The target is a Knr4/Smi1-like domain-containing protein from Clostridium kluyveri: MNVERELGVKLPDSYKEFLKNYNGARIFDYDGLDGFIILGTKDIPKVNKFAKATFEDDWLESIIIFAKYIGESNYLGFDGSKDESEYAVIDCFFEELPEDWSQIAINFDDFLEKVVEQQGKKFWLS

The starting binder is a nanobody of 125 residues: QVQLVESGGGSVQAGGSLRLSCVASGDVYRIAFMGWFRQAPGKEREGVAALDNIGTEIYYADSVKGRFTVSLDNAKNTVYLQMNSLKPEDTALYYCAATRRPISEPLNPGLYGYWGQGTQVTVSA

Folding the sequences together gives this model.
């Protein structure tokens, strides 16, 4: 996948499968109040370059930003630090350092399930 | 360091159209949001339109919804403001602004740290 080469990291299998069927998505978009943007292949490199430039030496190369909570500047990422096919989902709260970002879902499918269960509301504490 | 240069201002009759451009240079990879702001004489600066660094979050002031469109050309690091159905009330100095912080109020000028010098838009009756 060209995105993986550009990022220098492997994407989780479930997210790659999602990208084959939906090249990005807006989920439960309530006119910018709640909901999520799942990044497509064109947007992933720019957002990750932005995050890396923001944190400089504090950036962890295993992190891959893949989504945003709409209406807030709250990014969501994969923790690719383990060499596995699926990654935990973390709250990439830019007011904290990447080393302190907390897990909010055990993988991409669990994240999507939680989004559906909460109808696009923010389901974690920042 | 981010530098912003606006262009495209001018004079037009009510009902007319103008397209503003804002070219960003410098540390453009650090930009989280860009926006258009305006200030009429004797009034406070106000948000007009804003978008995030990939163009997926887009915000408009109520007074311009349906008439103005903001867009992003990532390849040129340029943000545009297409202004249609212009009214005399749209007369103002229009500023491009950028912030390096993810923000929850994209039309709040107080959250933006980088500003252009502005381009004048004058709409005559």
């Amino acid at each position: 996948m060209n995105v993986e080469r550009e990022l220098g990291v492997k994407l989780p299998d479930s997210y790659k499968e999602f990208l084959k069927n939906y090249n990005g998505a807006r989920i439960f978009d309530y006119d910018g109040l709640d909901g999520f943007i799942i990044l497509g292949t064109k947007d992933i490199p720019k957002v990750n370059k932005f995050a890396k430039a923001t944190f400089e030496d504090d950036w962890l190369e295993s992190i891959i930003i893949f989504a945003k909570y709409i209406g807030e500047s709250n990014y969501l990422g994969f923790d690719g630090s383990k060499d596995e096919s699926e990654y935990a989902v973390i709250d990439c709260f830019f007011e904290e350092l990447p080393e302190d970002w907390s897990q909010i879902a055990i993988n991409f499918d669990d994240f999507l399930e939680k989004v559906v269960e909460q109808q696009g509301k923010k389901f974690w504490l920042s | 360091q981010v530098q912003l240069v606006e262009s495209g201002g001018g004079s037009v009759q009510a009902g007319g159209s103008l397209r503003l451009s804002c070219v960003a240079s410098g540390d453009v990879y650090r930009i989280a949001f860009m926006g258009w702001f305006r200030q009429a004489p004797g009034k406070e600066r106000e948000g007009v339109a804003a978008l995030d660094n990939i163009g997926t979050e887009i915000y408009y002031a109520d007074s311009v919804k349906g008439r103005f469109t903001v867009s992003l050309d990532n390849a040129k690091n340029t943000v545009y403001l297409q202004m249609n159905s212009l009214k005399p009330e749209d007369t103002a100095l229009y500023y491009c602004a950028a912030t390096r912080r993810p923000i929850s109020e994209p039309l709040n000028p107080g959250l933006y740290g980088y500003w252009g010098q502005g381009t004048q838009v004058t709409v005559s009756a």

The site combines a helical face of the target, including Lys46, Val47, Lys49 and Phe50, with strands bearing Arg26, Ile37, Lys68, Ser73 and Tyr75, and nearby loops. Of the nanobody's three binding loops, CDR1 lies against the helical face, CDR2 spans helix and strands, and CDR3 sets Pro102 against target Ser73, Tyr75 and Phe94. Numbering is sequential along each chain, and residues belong to the binder unless assigned to the target.

All structures here, and all gains, losses and neutral effects, are computational estimates rather than measurements. Each variant is built from and compared with the reference, the best design so far, which at first is the starting nanobody.

## Variant 1: Ala32 to Ile and Asn53 to Asp

Ala32 in CDR1 rests against target Phe50, and Asn53 in CDR2 forms a backbone hydrogen bond to target Lys46. With Ile and Asp in their places, predicted binding is far weaker than that of the reference. The variant cannot be placed reliably on the target. Added bulk at 32 or added charge at 53 could be responsible.

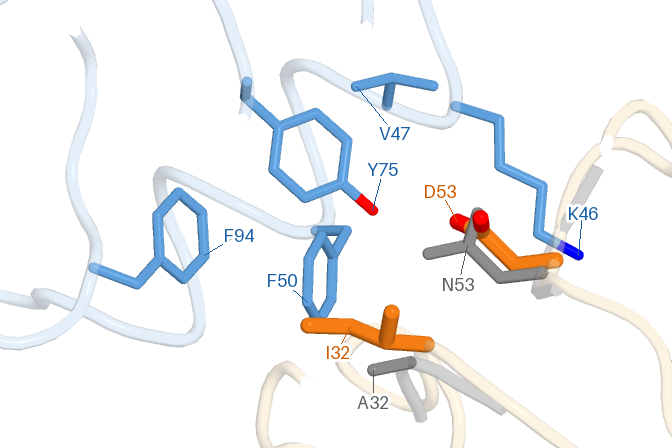
Ala32 to Ile and Asn53 to Asp are laid onto the earlier pose, with old side chains gray, new ones orange, and target Lys46, Val47, Phe50, Tyr75 and Phe94 blue. Here and below, any dashes link polar atoms that lie close in one sampled model; the discussion ignores those that don't recur across predictions.

## Variant 2: Ser104 to Asn

Ser104 in CDR3 grazes target Gly71 and Glu72. The Asn variant is predicted to bind neither more strongly nor more weakly, so the reference stands. Asn104 only brushes target Gly71, which suggests that either small polar side chain suits this edge of the site.

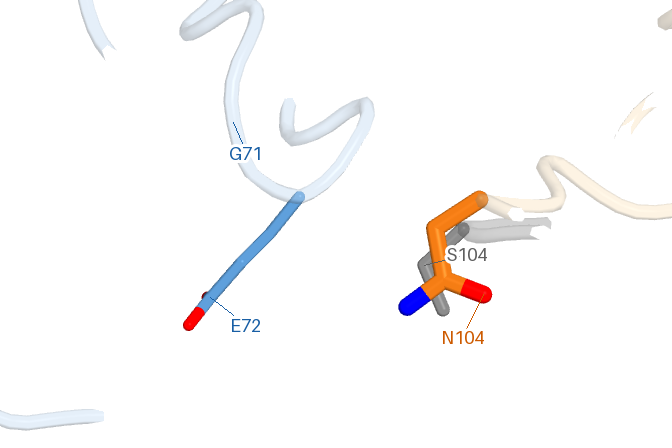
Ser104 to Asn is shown with target Gly71 and Glu72.

## Variant 3: Asp52 to Pro and Tyr59 to Val

In CDR2, Asp52 forms a salt bridge with target Lys68, while Tyr59 has no persistent contact. The doubly substituted form is computed to perform far worse than the reference, and no dependable pose emerges. Losing the charge pair is a plausible cause, though proline's rigidity or the loss of the tyrosine ring may contribute.

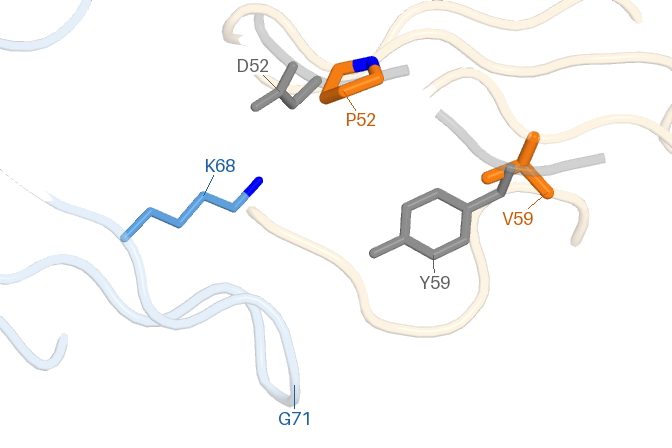
Asp52 to Pro and Tyr59 to Val are shown with target Lys68 and Gly71.

## Variant 4: Asn53 to Tyr and Ile103 to Asn

Asn53 has its backbone hydrogen bond to target Lys46, and Ile103 in CDR3 lightly touches target Ser73. Incorporating both substitutions is expected to reduce affinity greatly, and the binder's placement becomes uncertain. Tyrosine may crowd the helical face, or a polar residue at 103 may unsettle CDR3; the pair does not separate these effects.

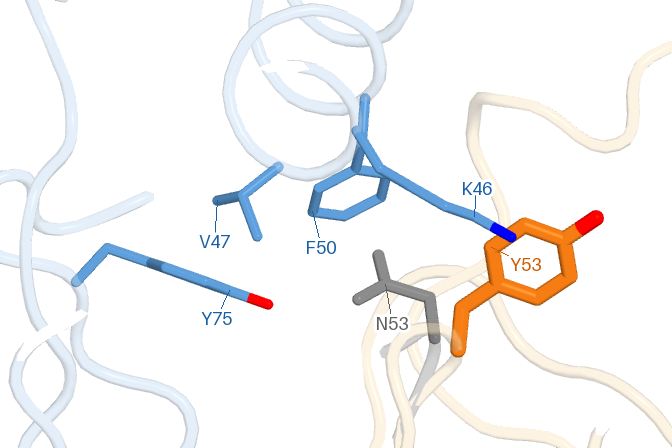
Asn53 to Tyr is laid onto the earlier pose beside target Lys46, Val47, Phe50 and Tyr75.

## Variant 5: Phe33 to Trp

Phe33 in CDR1 makes only glancing contact with target Ser73. In the model, the Trp variant looks like a better binder, and it becomes the reference.

Trp33 itself still only grazes that serine. The new contacts arise in CDR2, where Glu57 settles against target Ile37 and Ile70, and Tyr59 against target Gly32. The larger ring may therefore act indirectly, supporting the neighbouring loop in a position that fits the target.

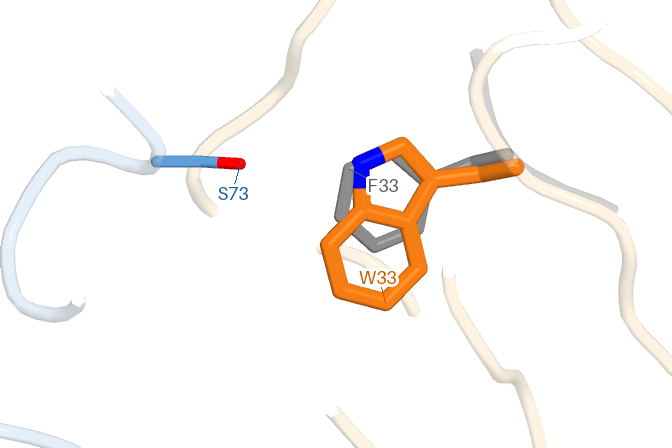
Phe33 to Trp is shown with target Ser73.

## Variant 6: Thr56 to Ser

Thr56 in CDR2 forms a backbone hydrogen bond to target Arg26 and lies against target Ile37. Predicted binding of the Ser variant is stronger than that of the reference, and Ser56 is carried forward with Trp33.

Both contacts persist, so they do not explain the gain. Serine keeps the hydroxyl but lacks threonine's methyl branch, which may ease a tight fit or let the loop turn more comfortably.

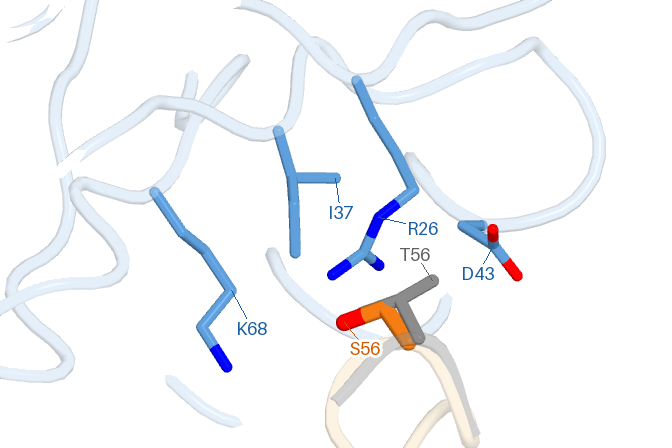
Thr56 to Ser is shown with target Arg26, Ile37, Asp43 and Lys68.

## Variant 7: Asp52 to Leu

Asp52, the salt-bridge partner of target Lys68, is now replaced alone. The Leu variant is predicted to be much the weaker binder and has no well-defined pose. Leucine branches like aspartate but is nonpolar, which suggests that the lysine needs a charged or polar partner here.

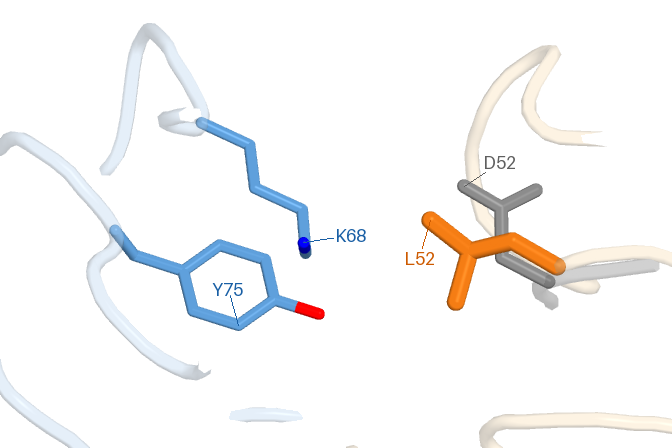
Asp52 to Leu is shown with target Lys68 and Tyr75.

## Variant 8: Tyr29 to Asp and Arg100 to Lys

Tyr29 in CDR1 leans on target Lys49, and Arg100 in CDR3 skims target Phe50. The form carrying both substitutions is computed to perform better, and both enter the reference.

Asp29 stays against target Lys49 and adds a salt bridge to it, while Lys100 remains marginal. Asn53 and framework Asn74 lose their hydrogen bonds to target Lys46, with Asn53 resting against it instead. The new charge pair is an attractive explanation, but neither substitution is tested alone.

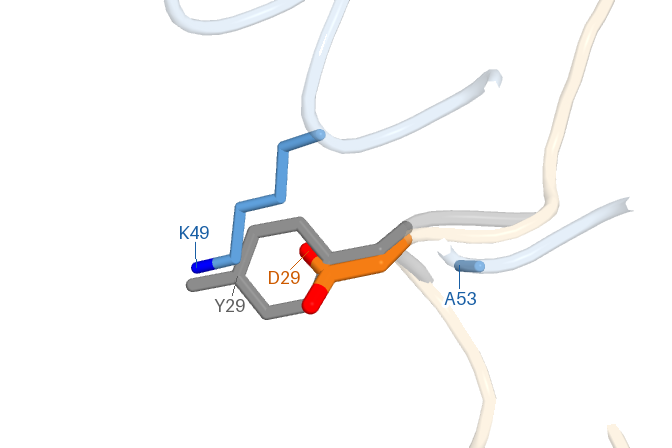
Tyr29 to Asp is shown with target Lys49 and Ala53.

## Variant 9: Glu105 to Gly

Glu105 in CDR3 has no lasting contact with the target. Incorporating Gly is not expected to alter affinity appreciably, and the reference is retained. Glycine makes no contact either, consistent with a position outside the interface.

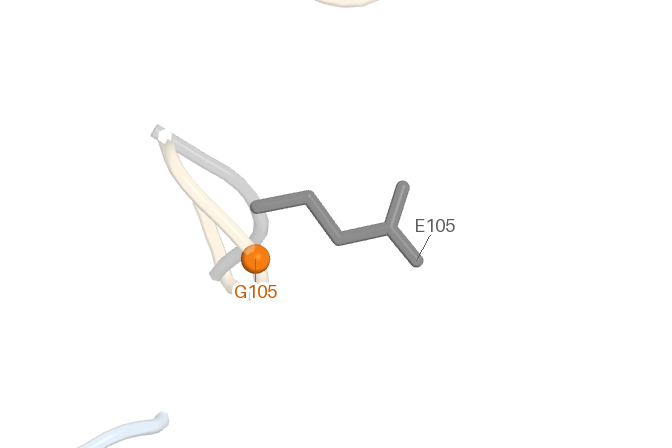
Glu105 to Gly is shown, with no target residue close enough to draw.

## Variant 10: Ile31 to Phe

Ile31 in CDR1 just reaches target Phe50. In the model, the Phe variant looks like a worse binder than the reference. Its contact with that residue remains faint, so no close aromatic pairing develops. The contacts leave the loss unexplained, although the ring may fit poorly within CDR1.

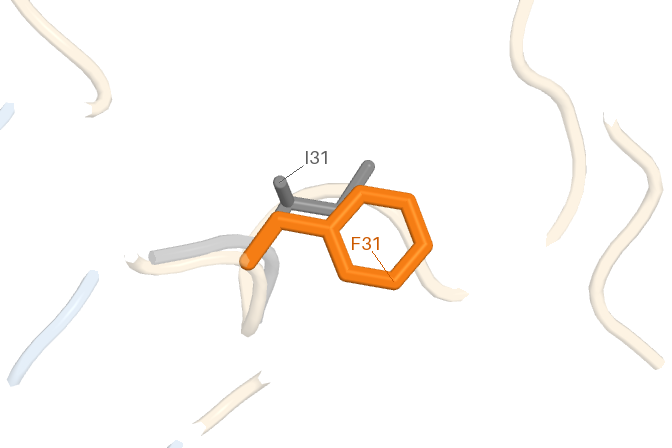
Ile31 to Phe is shown, with no target residue within drawing range.

## Variant 11: Asn53 to Asp and Tyr59 to Phe

Asn53 now rests on target Lys46, and Tyr59 brushes target Gly32 and Ile70. Predicted binding of this variant is far weaker than that of the reference.

Asp53 still meets target Lys46 but forms no salt bridge, Phe59 loses the light contacts, and Asn74 regains its hydrogen bond to that lysine. These small shifts hardly explain so large a loss. Asp53 is shared with variant 1 and is thus a suspect, perhaps because a charge next to Asp52 is poorly tolerated, but the missing tyrosine hydroxyl cannot be excluded.

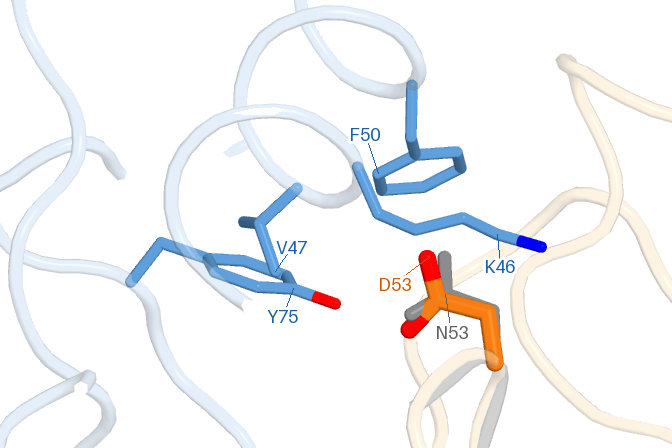
Asn53 to Asp is shown with target Lys46, Val47, Phe50 and Tyr75.

## Variant 12: Asn108 to Asp

Asn108 in CDR3 makes no consistent contact with the target. The Asp variant is predicted to be the stronger binder and becomes the reference. Asp108 also stays clear of the target, but Pro102 recovers the close contact with target Ser73 that it had at the start. An indirect effect on CDR3 shape or overall charge is possible.

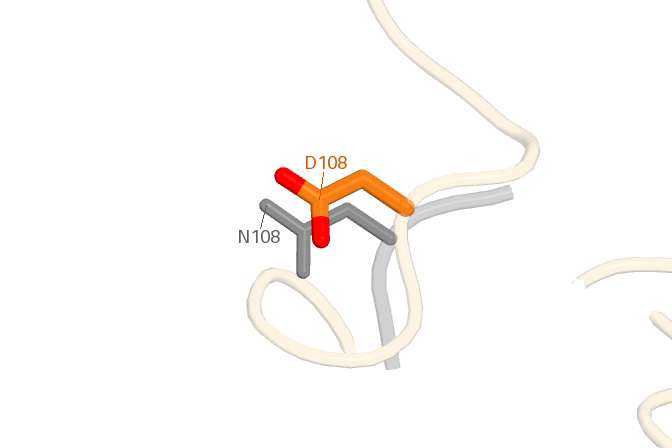
Asn108 to Asp is shown, with no target residue near enough to include.

## Variant 13: Val28 to Ile and Arg101 to Lys

Val28 in CDR1 grazes target Lys46, while Arg101 in CDR3 has no regular partner on the target. The substituted form is computed to perform on a par with the reference and is not adopted. Neither new residue engages the target. Asn53 loses its packing against target Lys46, as does Pro102 against target Ser73, suggesting that these two contacts are not decisive.

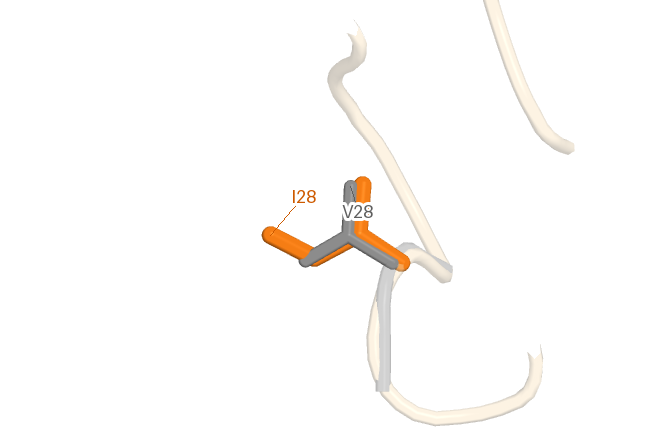
Val28 to Ile is shown, with no target residue close enough to draw.

## Variant 14: Asp29 to Ser and Ser104 to Gly

Asp29 holds the salt bridge to target Lys49, and Ser104 by now sits against target Glu72. Incorporating both substitutions is expected to reduce affinity.

The salt bridge disappears, and both new residues touch the target only lightly. Asn53 and Pro102 lose the same packing as in variant 13. Hydrogen bonds gained from Asn53 and Asn74 to target Lys46, and from Glu57 to target Ser73, apparently do not compensate. The result fits a useful charge pair at 29, though Gly104 may share the cost.

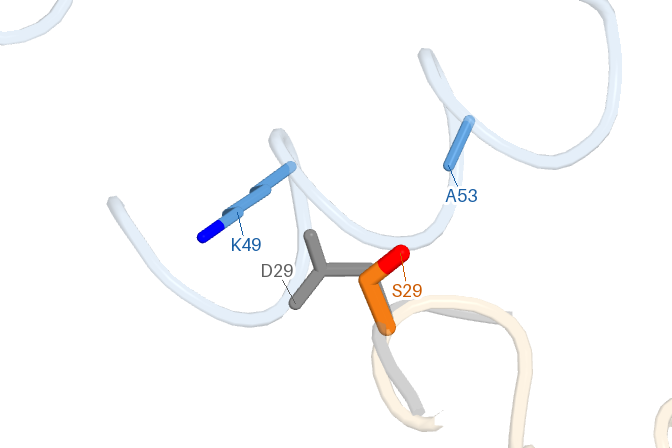
Asp29 to Ser is shown with target Lys49 and Ala53.

## Variant 15: Val28 to Ile

Val28, at the fringe of target Lys46, is now changed alone. In the model, the Ile variant looks like neither a better nor a worse binder, so valine stays. The faint contact is lost and Asn74 gains a hydrogen bond to that lysine, showing that an extra hydrogen bond need not improve a prediction.

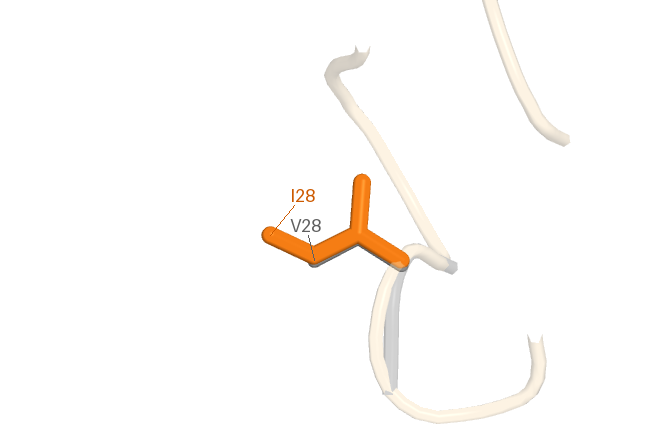
Val28 to Ile is shown, with no target residue within drawing range.

## Variant 16: Ser56 to Thr

Ser56 has the backbone hydrogen bond to target Arg26 and the contact with target Ile37. With threonine restored, predicted binding is weaker than that of the reference. The contacts are again unchanged, but the agreement with variant 6 supports the inference that the methyl branch is unfavorable here.

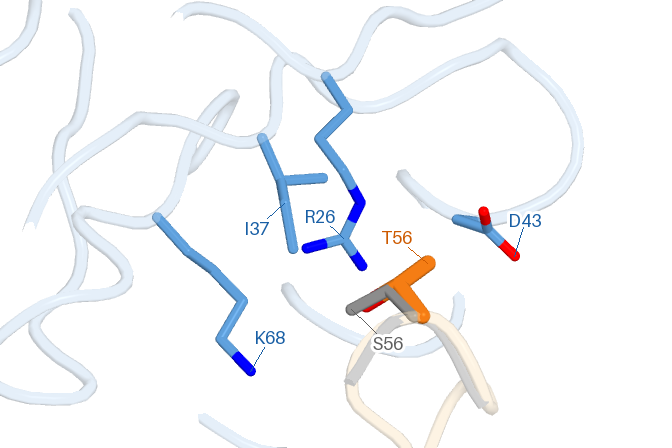
Ser56 to Thr is shown with target Arg26, Ile37, Asp43 and Lys68.

## Variant 17: Asp52 to Asn

Asp52, paired with target Lys68, is replaced by its neutral amide counterpart. The Asn variant is predicted to be by far the weaker binder. The nanobody adopts a different pose, in which Asn52 has no stable target contact. Because asparagine keeps nearly the same size and remains polar, the negative charge is probably what matters, in keeping with the Pro and Leu variants.

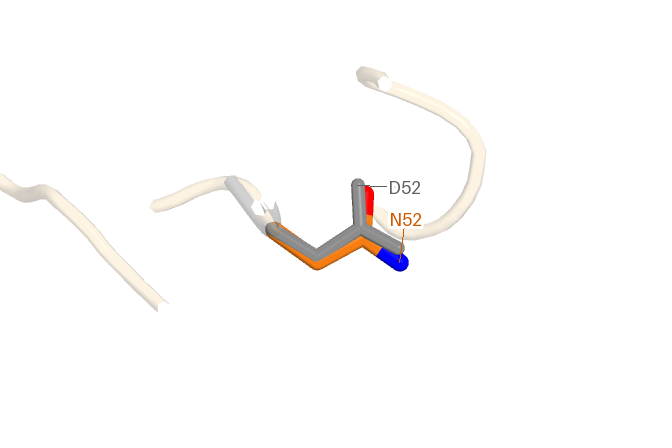
Asp52 to Asn is shown with the old binder laid onto the new pose and no target residue close enough to draw.

## Variant 18: Ile31 to Phe

Ile31, still in light contact with target Phe50, is replaced again, this time with Asp108 present. The Phe form is computed to perform worse than the reference. Phe31 comes into no firmer contact, and Ser104 loses its packing against target Glu72. Together with variant 10, this suggests that the ring disturbs the binder's own loops.

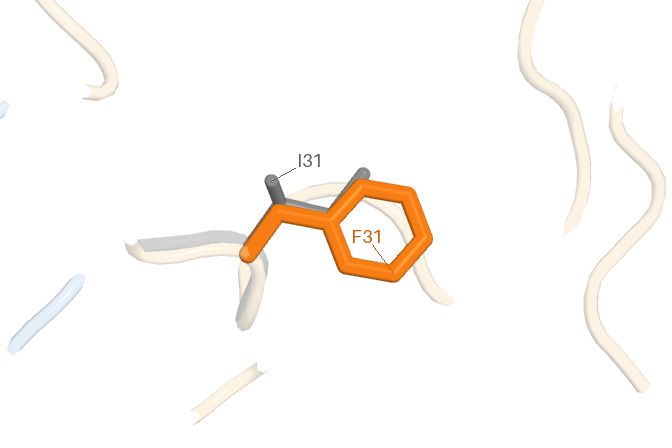
Ile31 to Phe is shown, with no target residue near enough to include.

## The resulting design

The best design is variant 12, which carries Tyr29 to Asp, Phe33 to Trp, Thr56 to Ser, Arg100 to Lys and Asn108 to Asp: QVQLVESGGGSVQAGGSLRLSCVASGDVDRIAWMGWFRQAPGKEREGVAALDNIGSEIYYADSVKGRFTVSLDNAKNTVYLQMNSLKPEDTALYYCAATKRPISEPLDPGLYGYWGQGTQVTVSA

It is predicted to bind far better than the starting nanobody, and its interface is modelled with confidence.

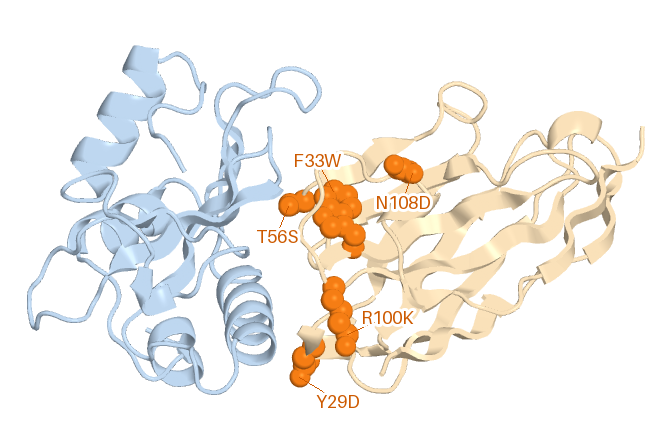
The whole final complex is shown with the target pale blue, the binder pale orange, and side chains that differ from the start as orange spheres.

The predictions favor a binder that answers this target's charges at specific positions. The clearest requirement is the acidic Asp52, which joins Glu57 in pairing with target Lys68. Asp29 pairs with target Lys49 and appears useful, though it is only tested alongside other substitutions, and the untested Arg30 pairs with target Glu56.

Compact nonpolar side chains supply much of the packing: Ala32 on target Phe50, Ile54 on target Asp43, Lys46 and Val47, and Pro102 on target Ser73, Tyr75 and Phe94. Their roles are read from the modelled structure, since none is changed alone. Beside target Arg26 and Ile37, the predictions prefer unbranched Ser56 to threonine. They also favor Trp33 and Asp108, probably for indirect reasons.

The changes to avoid, by these estimates, are removing the charge at 52 and placing phenylalanine at 31. Asn53 is best retained too, since every pair of substitutions that replaces it fares far worse. The peripheral changes to Ile28, Lys101, Asn104 and Gly105 are tolerated but bring no predicted gain.